# Side-chain preferences at the interface of a minibinder and a LytTR-type protein

The target was an HTH LytTR-type domain-containing protein from a Bacteroidales bacterium. Its binding site brought together helices, strands and loops, presenting aromatic side chains, exposed backbone and several basic residues.

Target sequence: MKNEDHFDINYFANCGKIVYCEADGSYSDIIFLNGKKHKISKNLIQISMHLPRDVFFRCHRSFLINTFRITGFDIINRTILLDGKYEVPISSGKLKKIDCKISEFTKYKIINMIRQEHDI

Starting sequence of the 72-residue minibinder: PSLMTRYLDELEELLEEAKRVGATDVLTMIYQFRVILSRFKSDEERREFFEKNREFIEEFKESLREDIEEAQ

Structure prediction before any mutation:
């Protein structure tokens, strides 16, 4: 019996260390702080059921992100920057929902690519 | 003082230290956390969020402290 039948909420006991999850075919990659990656045989819906819904957000069909780790936002290219280095896409249907979760400081932070500095 | 109050006081201290050392990603993440908190409709909902996600919130705080140390 492999861990698929015994996947439980304690597997995510360290969910505070998750930066984002990415769908990869029949698997998903979970990216942790410090860049550690863990591949599991679960889809993003199954993973999200074990994570705080007020914190994790399905910004794209292939990405589930920790909104506490957002460090940048590019509305023109529809991407989110996590931990200063991971660029993740946002589907167009999610833009309004993610916009209300992003601080004004993040939207205008000078270190992001200059794409919409005068258009909002 | 409540757990929520102590946590928020600790975040304020981290914010000031992040400003001092120029850890702009930490500033961004603290402001993001404040935005998430501001979306709750009541103090009761905020307390519930802290209770349900205690371990997550503690890990977030500790990760910010580590990020500040790395920025020095």

The binder met this site mainly through its second and third helices. Helix 2 lay along target residues Lys101 to Lys109, helix 3 reached target Cys15 and Val55, and both touched target Phe68. Nothing was measured in the laboratory; every structure and outcome was computed. In each round, substitutions were made in the best design so far, the current lead, and the variant was compared with it.

## Helix 2 and the neighbouring face of helix 3

The first round tested Val35His, and predicted affinity was much higher than for the starting design. The binder's valine had rested against target Lys101 and Ser103. Histidine kept those contacts, reached Ile102 and formed a hydrogen bond to the backbone of Cys100, while binder Phe56 gained contact with target Pro52. An imidazole ring can both pack and hydrogen-bond, which probably suited this exposed backbone. The variant became the current lead.

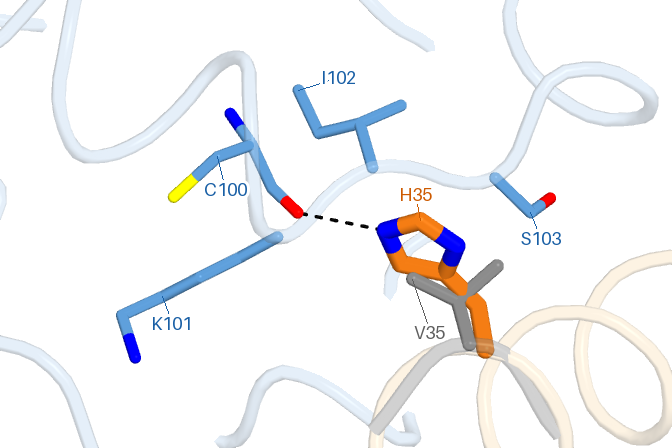
Val35His beside target Cys100, Lys101, Ile102 and Ser103, with the old side chain in gray, the new one in orange and target residues in blue. Dashes in these pictures mark polar contacts in a single prediction; the text counts only contacts that most of the models share.

With Thr28Tyr and Asn53Val installed, the design was predicted to be a far inferior binder. Thr28 on helix 2 had sat among target Thr71, Phe105 and Thr106 and hydrogen-bonded to Lys109, while Asn53 on helix 3 had touched target Pro52. The variant could not be placed reliably on the target. Tyrosine may have been too bulky for the threonine's niche, but the effects of the two substitutions could not be separated.

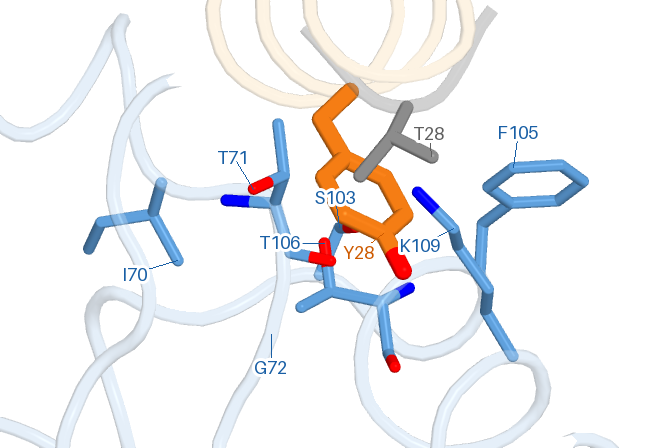
Thr28Tyr superimposed on the earlier design's pose, near target Thr71, Phe105, Thr106 and Lys109.

According to the model, Arg39Lys together with Glu59Gln probably enhanced recognition of the target. Binder Arg39 had leaned on target Cys100, which lysine only grazed. Binder Glu59 had simply touched target Gly16, whereas glutamine also met Asn14 and hydrogen-bonded to the backbone of Ala13 and Gly16. Elsewhere, binder Thr24 lost its packing against target Lys109. The amide's ability to donate hydrogen bonds offered a plausible explanation, although neither substitution was tested alone. Both were carried forward.

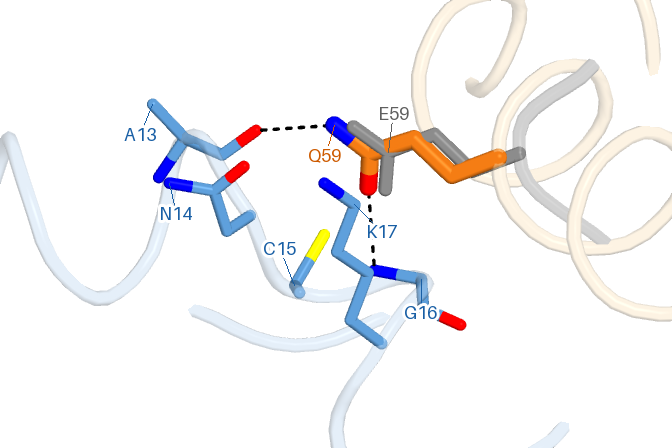
Glu59Gln beside target residues Ala13 to Lys17.

The complex bearing Gln32Ser was predicted to be much looser than that of the current lead. Binder Gln32 had lain against target Phe68 and Ile70, hydrogen-bonding to the backbone of Thr67, Lys101 and Ser103 and to the Ser103 side chain. No dependable arrangement emerged for the variant. Serine, though polar, was presumably too short to bridge these separate stretches of the target, and glutamine was retained.

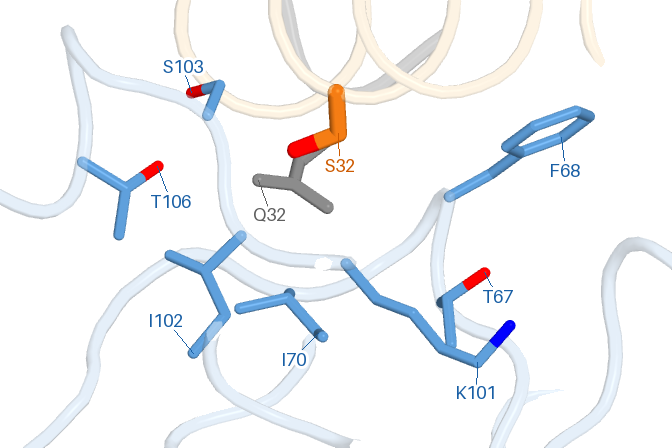
Gln32Ser superimposed on the earlier design's pose, among target Thr67, Phe68, Ile70, Lys101 and Ser103.

For variant Leu27Ile, computed affinity was similar to that of the current lead. Both side chains lay against target Phe105, suggesting that this hydrophobic contact tolerated a change in branching. The lead kept its leucine.

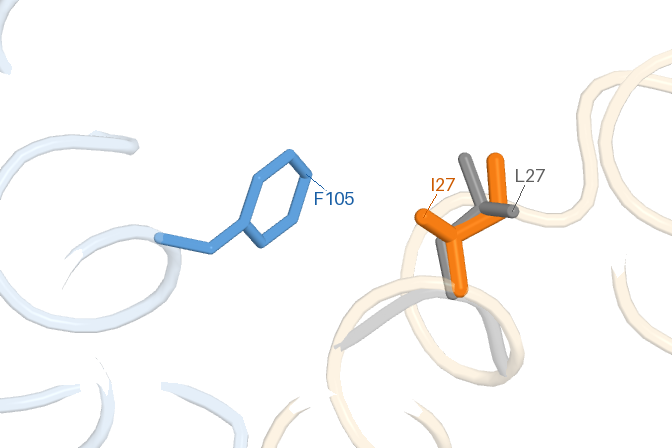
Leu27Ile beside target Phe105.

## The surface around target Phe68

Once Phe60Lys was introduced, the design was expected to bind far less well. Binder Phe60 had packed against target Phe68 and Arg69. Lysine found no stable partner, and the binder adopted a different pose. Replacing an aromatic ring with a positive charge probably cost hydrophobic packing and may also have brought repulsion from the target's arginine. The substitution was discarded.

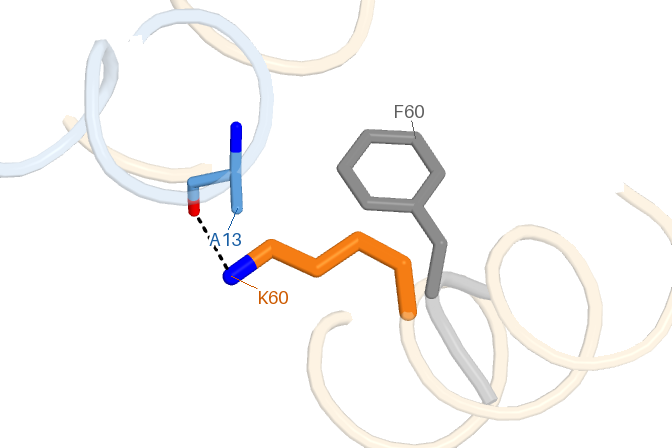
Phe60Lys with the old binder superimposed on the new pose, showing target Ala13.

The model indicated that Phe33Leu probably improved recognition. Leucine contacted target Phe68, as the binder's phenylalanine had. Elsewhere, binder Gln59 gained a hydrogen bond to the backbone of target Cys15, and binder Phe49 lost contact with target Phe68. The smaller hydrophobic side chain may have let the helices settle more favorably, although the local contact alone did not explain the gain. Leu33 joined the current lead.

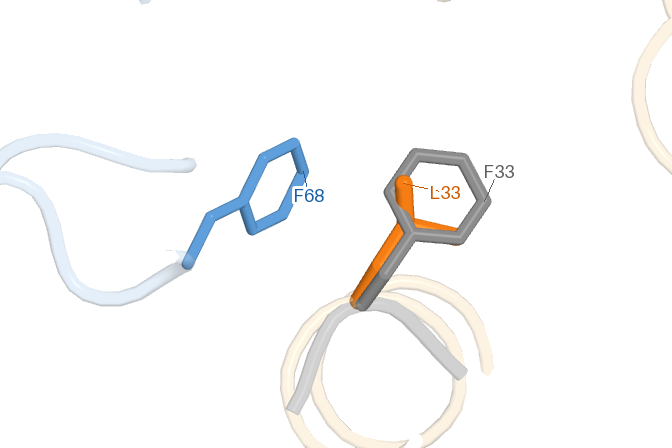
Phe33Leu beside target Phe68.

The modelled complex with Phe56Ala in the binder was much looser than with the current lead. The binder's ring had spanned target Cys15, Gly16, Pro52, Val55, Phe68 and the target's own Phe56. With alanine, the binding mode became uncertain. A methyl group presumably left this largely nonpolar pocket unfilled, and the lead remained unchanged.

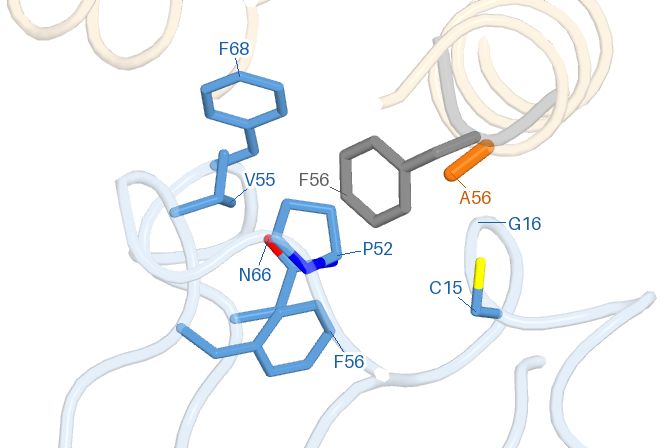
Binder Phe56Ala superimposed on the earlier design's pose, among target Cys15, Gly16, Pro52, Val55, Phe56 and Phe68.

The variant combining Gln32Lys and Leu33Met had much lower predicted affinity. Lysine touched target Thr67 and Phe68 but made none of the glutamine's hydrogen bonds, while methionine preserved the contact with Phe68. Binder His35 shifted toward target Glu104, losing its bond to Cys100 and its contact with Lys101, and binder Tyr31 parted from target Phe105. Loss of the polar network seemed the likelier cause, in keeping with Gln32Ser, but a contribution from methionine could not be excluded. Neither was kept.

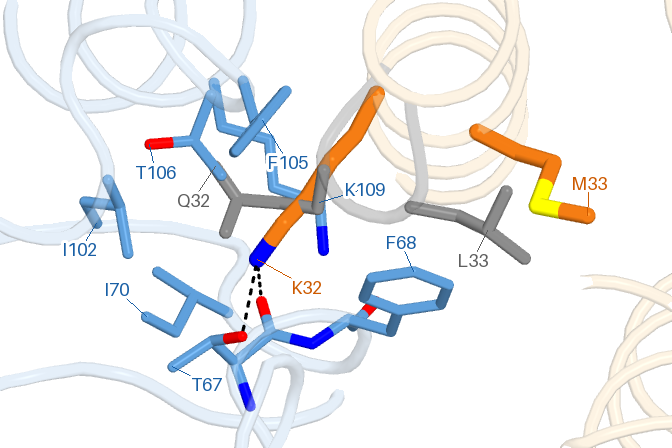
Gln32Lys and Leu33Met near target Thr67, Phe68, Ile70, Ile102 and Thr106.

Carrying Phe60Met, the design was computed to be a far poorer binder and was set aside. Methionine still touched target Phe68 and also reached Arg69. Binder Gln59 lost its hydrogen bond to the backbone of target Cys15 while gaining contact with Lys17, and binder Gln32 picked up target Ile102. These modest shifts did not readily explain so large a loss. Together with Phe60Lys, the result suggested a need for the ring's flat, rigid shape.

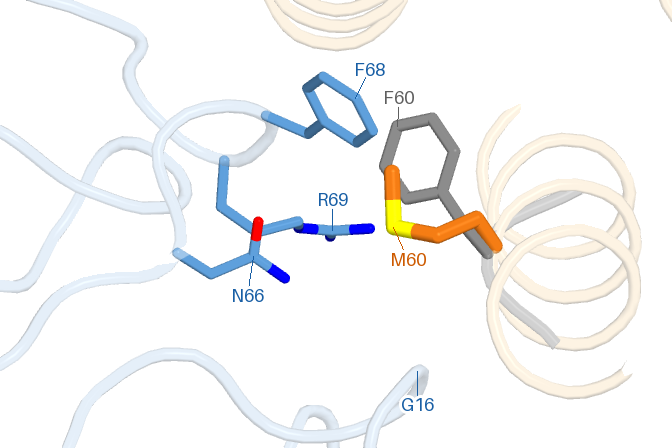
Phe60Met near target Gly16, Asn66, Phe68 and Arg69.

## The flanks at target Phe105 and Val55

In the model, Thr24Tyr probably left recognition intact. Binder Thr24 had only brushed target Phe105 and Lys109, and tyrosine made no persistent contact. The position appeared too peripheral for the larger side chain to matter, and threonine stayed.

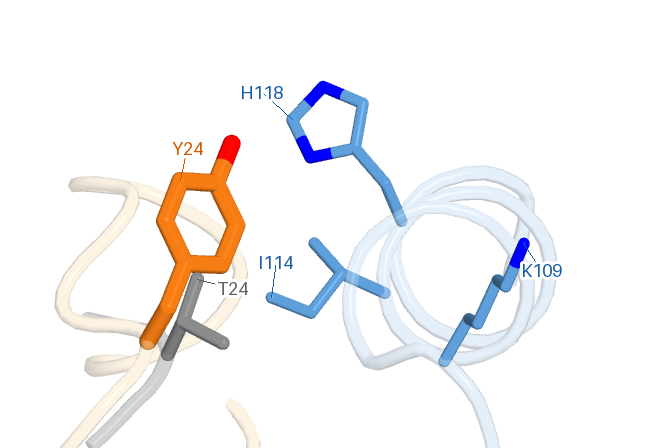
Thr24Tyr with target Lys109, Ile114 and His118.

The binder bearing Phe49Leu was predicted to form a much looser complex than the current lead. Phe49 on helix 3 had rested on target Val55, whereas leucine scarcely reached either Val55 or Pro52. Hydrophobic character was apparently insufficient without the size needed to close the gap. Phenylalanine was retained.

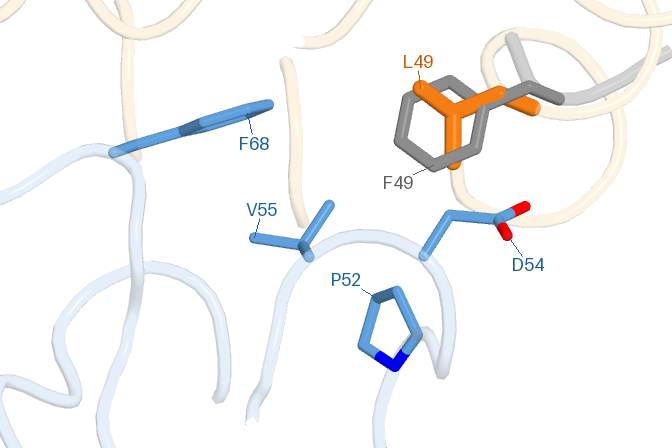
Phe49Leu near target Pro52, Asp54, Val55 and Phe68.

For Tyr31His, expected affinity was about the same as the current lead's. Either ring lay against target Phe105, implying that the tyrosine's hydroxyl and greater size added little there. The substitution was not carried forward.

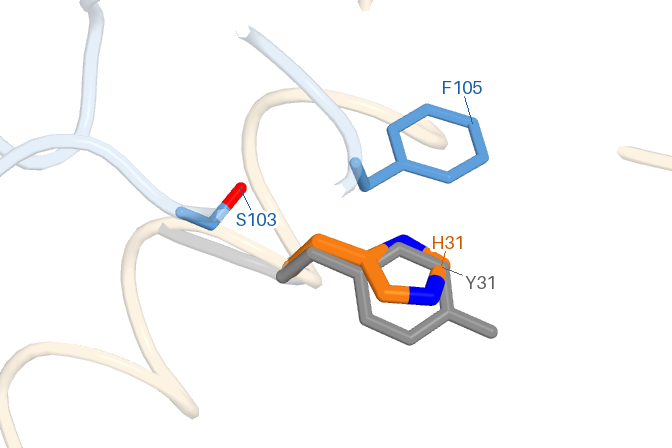
Tyr31His beside target Ser103 and Phe105.

With Leu27Glu in place, the design was predicted to be a far weaker binder. Glutamate made only glancing contact with target Phe105, against which leucine had packed, and the pose changed. Since isoleucine had been tolerated, the position probably needed a nonpolar surface more than an exact shape. Leucine again remained.

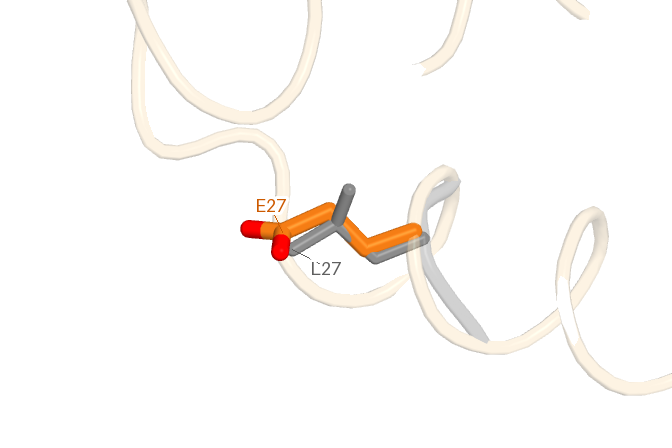
Leu27Glu with the old binder superimposed on the new pose and no target residue close enough to be drawn.

## The target loop at Phe68 and Arg69

By the model's estimate, Met29Leu with Ser63Glu probably impaired recognition severely. Binder Met29 had lain across target Arg69 and Thr71, and binder Ser63 had hydrogen-bonded to the same arginine. The variant yielded no trustworthy pose. Glutamate could in principle pair with arginine, but its length may have been awkward here, or branched leucine may have fitted poorly. The round could not distinguish these possibilities, and both substitutions were dropped.

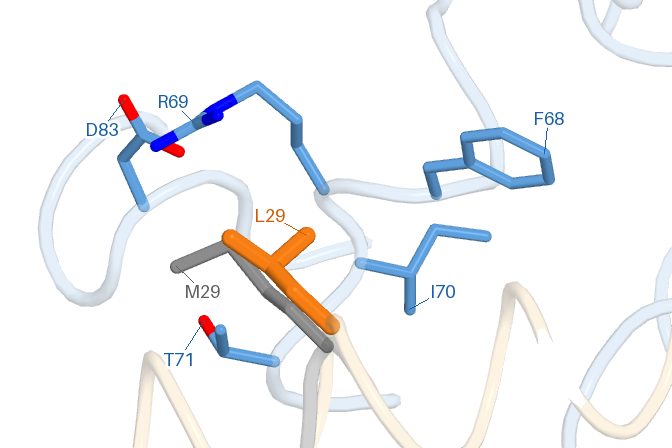
Met29Leu superimposed on the earlier design's pose, near target Phe68, Arg69, Ile70, Thr71 and Asp83.

The complex bearing Asp67Glu was predicted to be about as tight as that of the current lead. Binder Asp67 had formed a salt bridge with target Arg69, which glutamate only skimmed. The bridge may have contributed little, or the retained negative charge may have sufficed. Aspartate was kept.

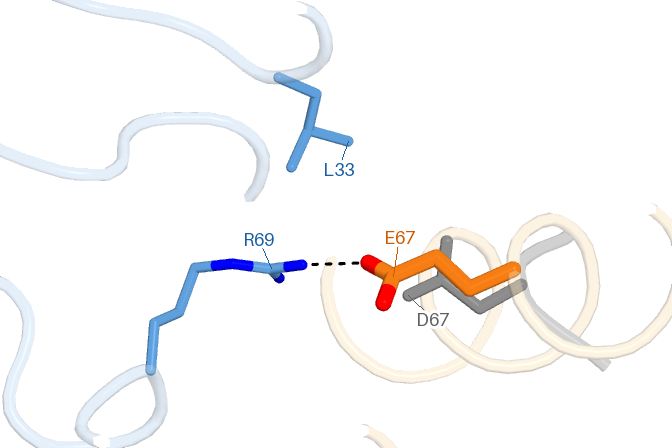
Asp67Glu with the target's Leu33 and Arg69.

The binder variant Leu33Asp had far lower predicted affinity than the current lead and was rejected. The leucine's contact with target Phe68 disappeared, and in the altered pose aspartate merely grazed target Phe12. Phenylalanine, leucine and methionine had all packed against Phe68 from this position, whereas a short carboxylate was probably too costly to bury beside that ring.

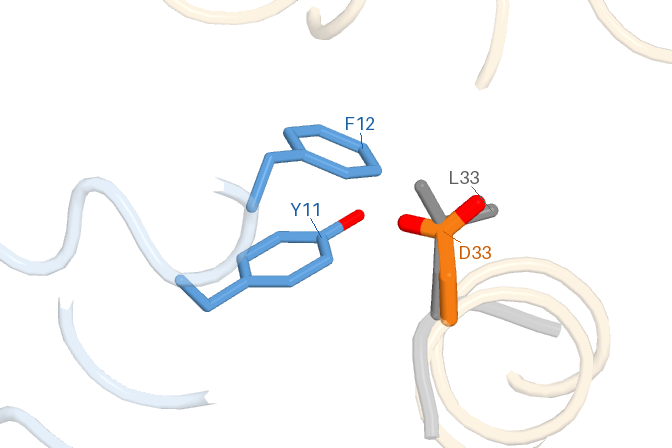
Leu33Asp with the old binder superimposed on the new pose, showing target Tyr11 and Phe12.

## The interface as a whole

The best design overall carried Phe33Leu, Val35His, Arg39Lys and Glu59Gln. It was predicted to bind far better than the starting design, and its interface was modelled with confidence.

Final sequence: PSLMTRYLDELEELLEEAKRVGATDVLTMIYQLRHILSKFKSDEERREFFEKNREFIEQFKESLREDIEEAQ

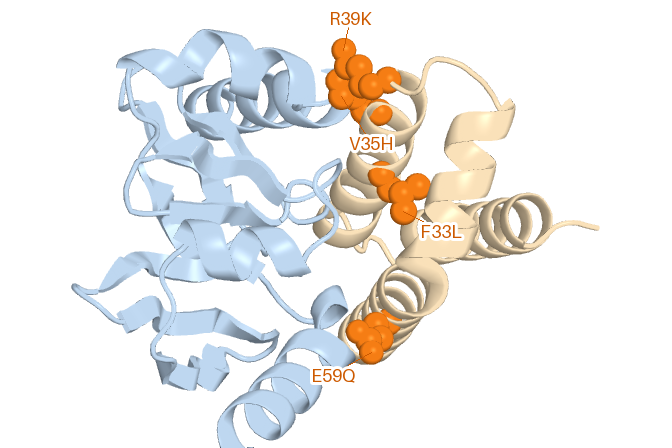
The whole final complex, with the target in pale blue, the binder in pale orange and the side chains that differ from the start as orange spheres.

The predictions favored a hydrophobic centre over target Phe68 and Val55, supplied by phenylalanine at binder positions 49, 56 and 60 and by the smaller leucine at 33. Around it, they favored polar side chains able to hydrogen-bond to the target's backbone: the binder's Gln32, His35 and probably Gln59, whose benefit was seen only together with Lys39. Facing target Phe105, leucine or isoleucine served at binder position 27, and tyrosine or histidine at 31. Binder positions 24 and 67 tolerated the substitutions tried without gaining from them.

The predictions disfavored the charged replacements at binder positions 27, 33 and 60, the loss of a ring at 49, 56 or 60, and disruption of the Gln32 network. They also supported keeping the binder's Thr28, Asn53, Met29 and Ser63, although these were changed only in pairs and their individual importance remained unresolved.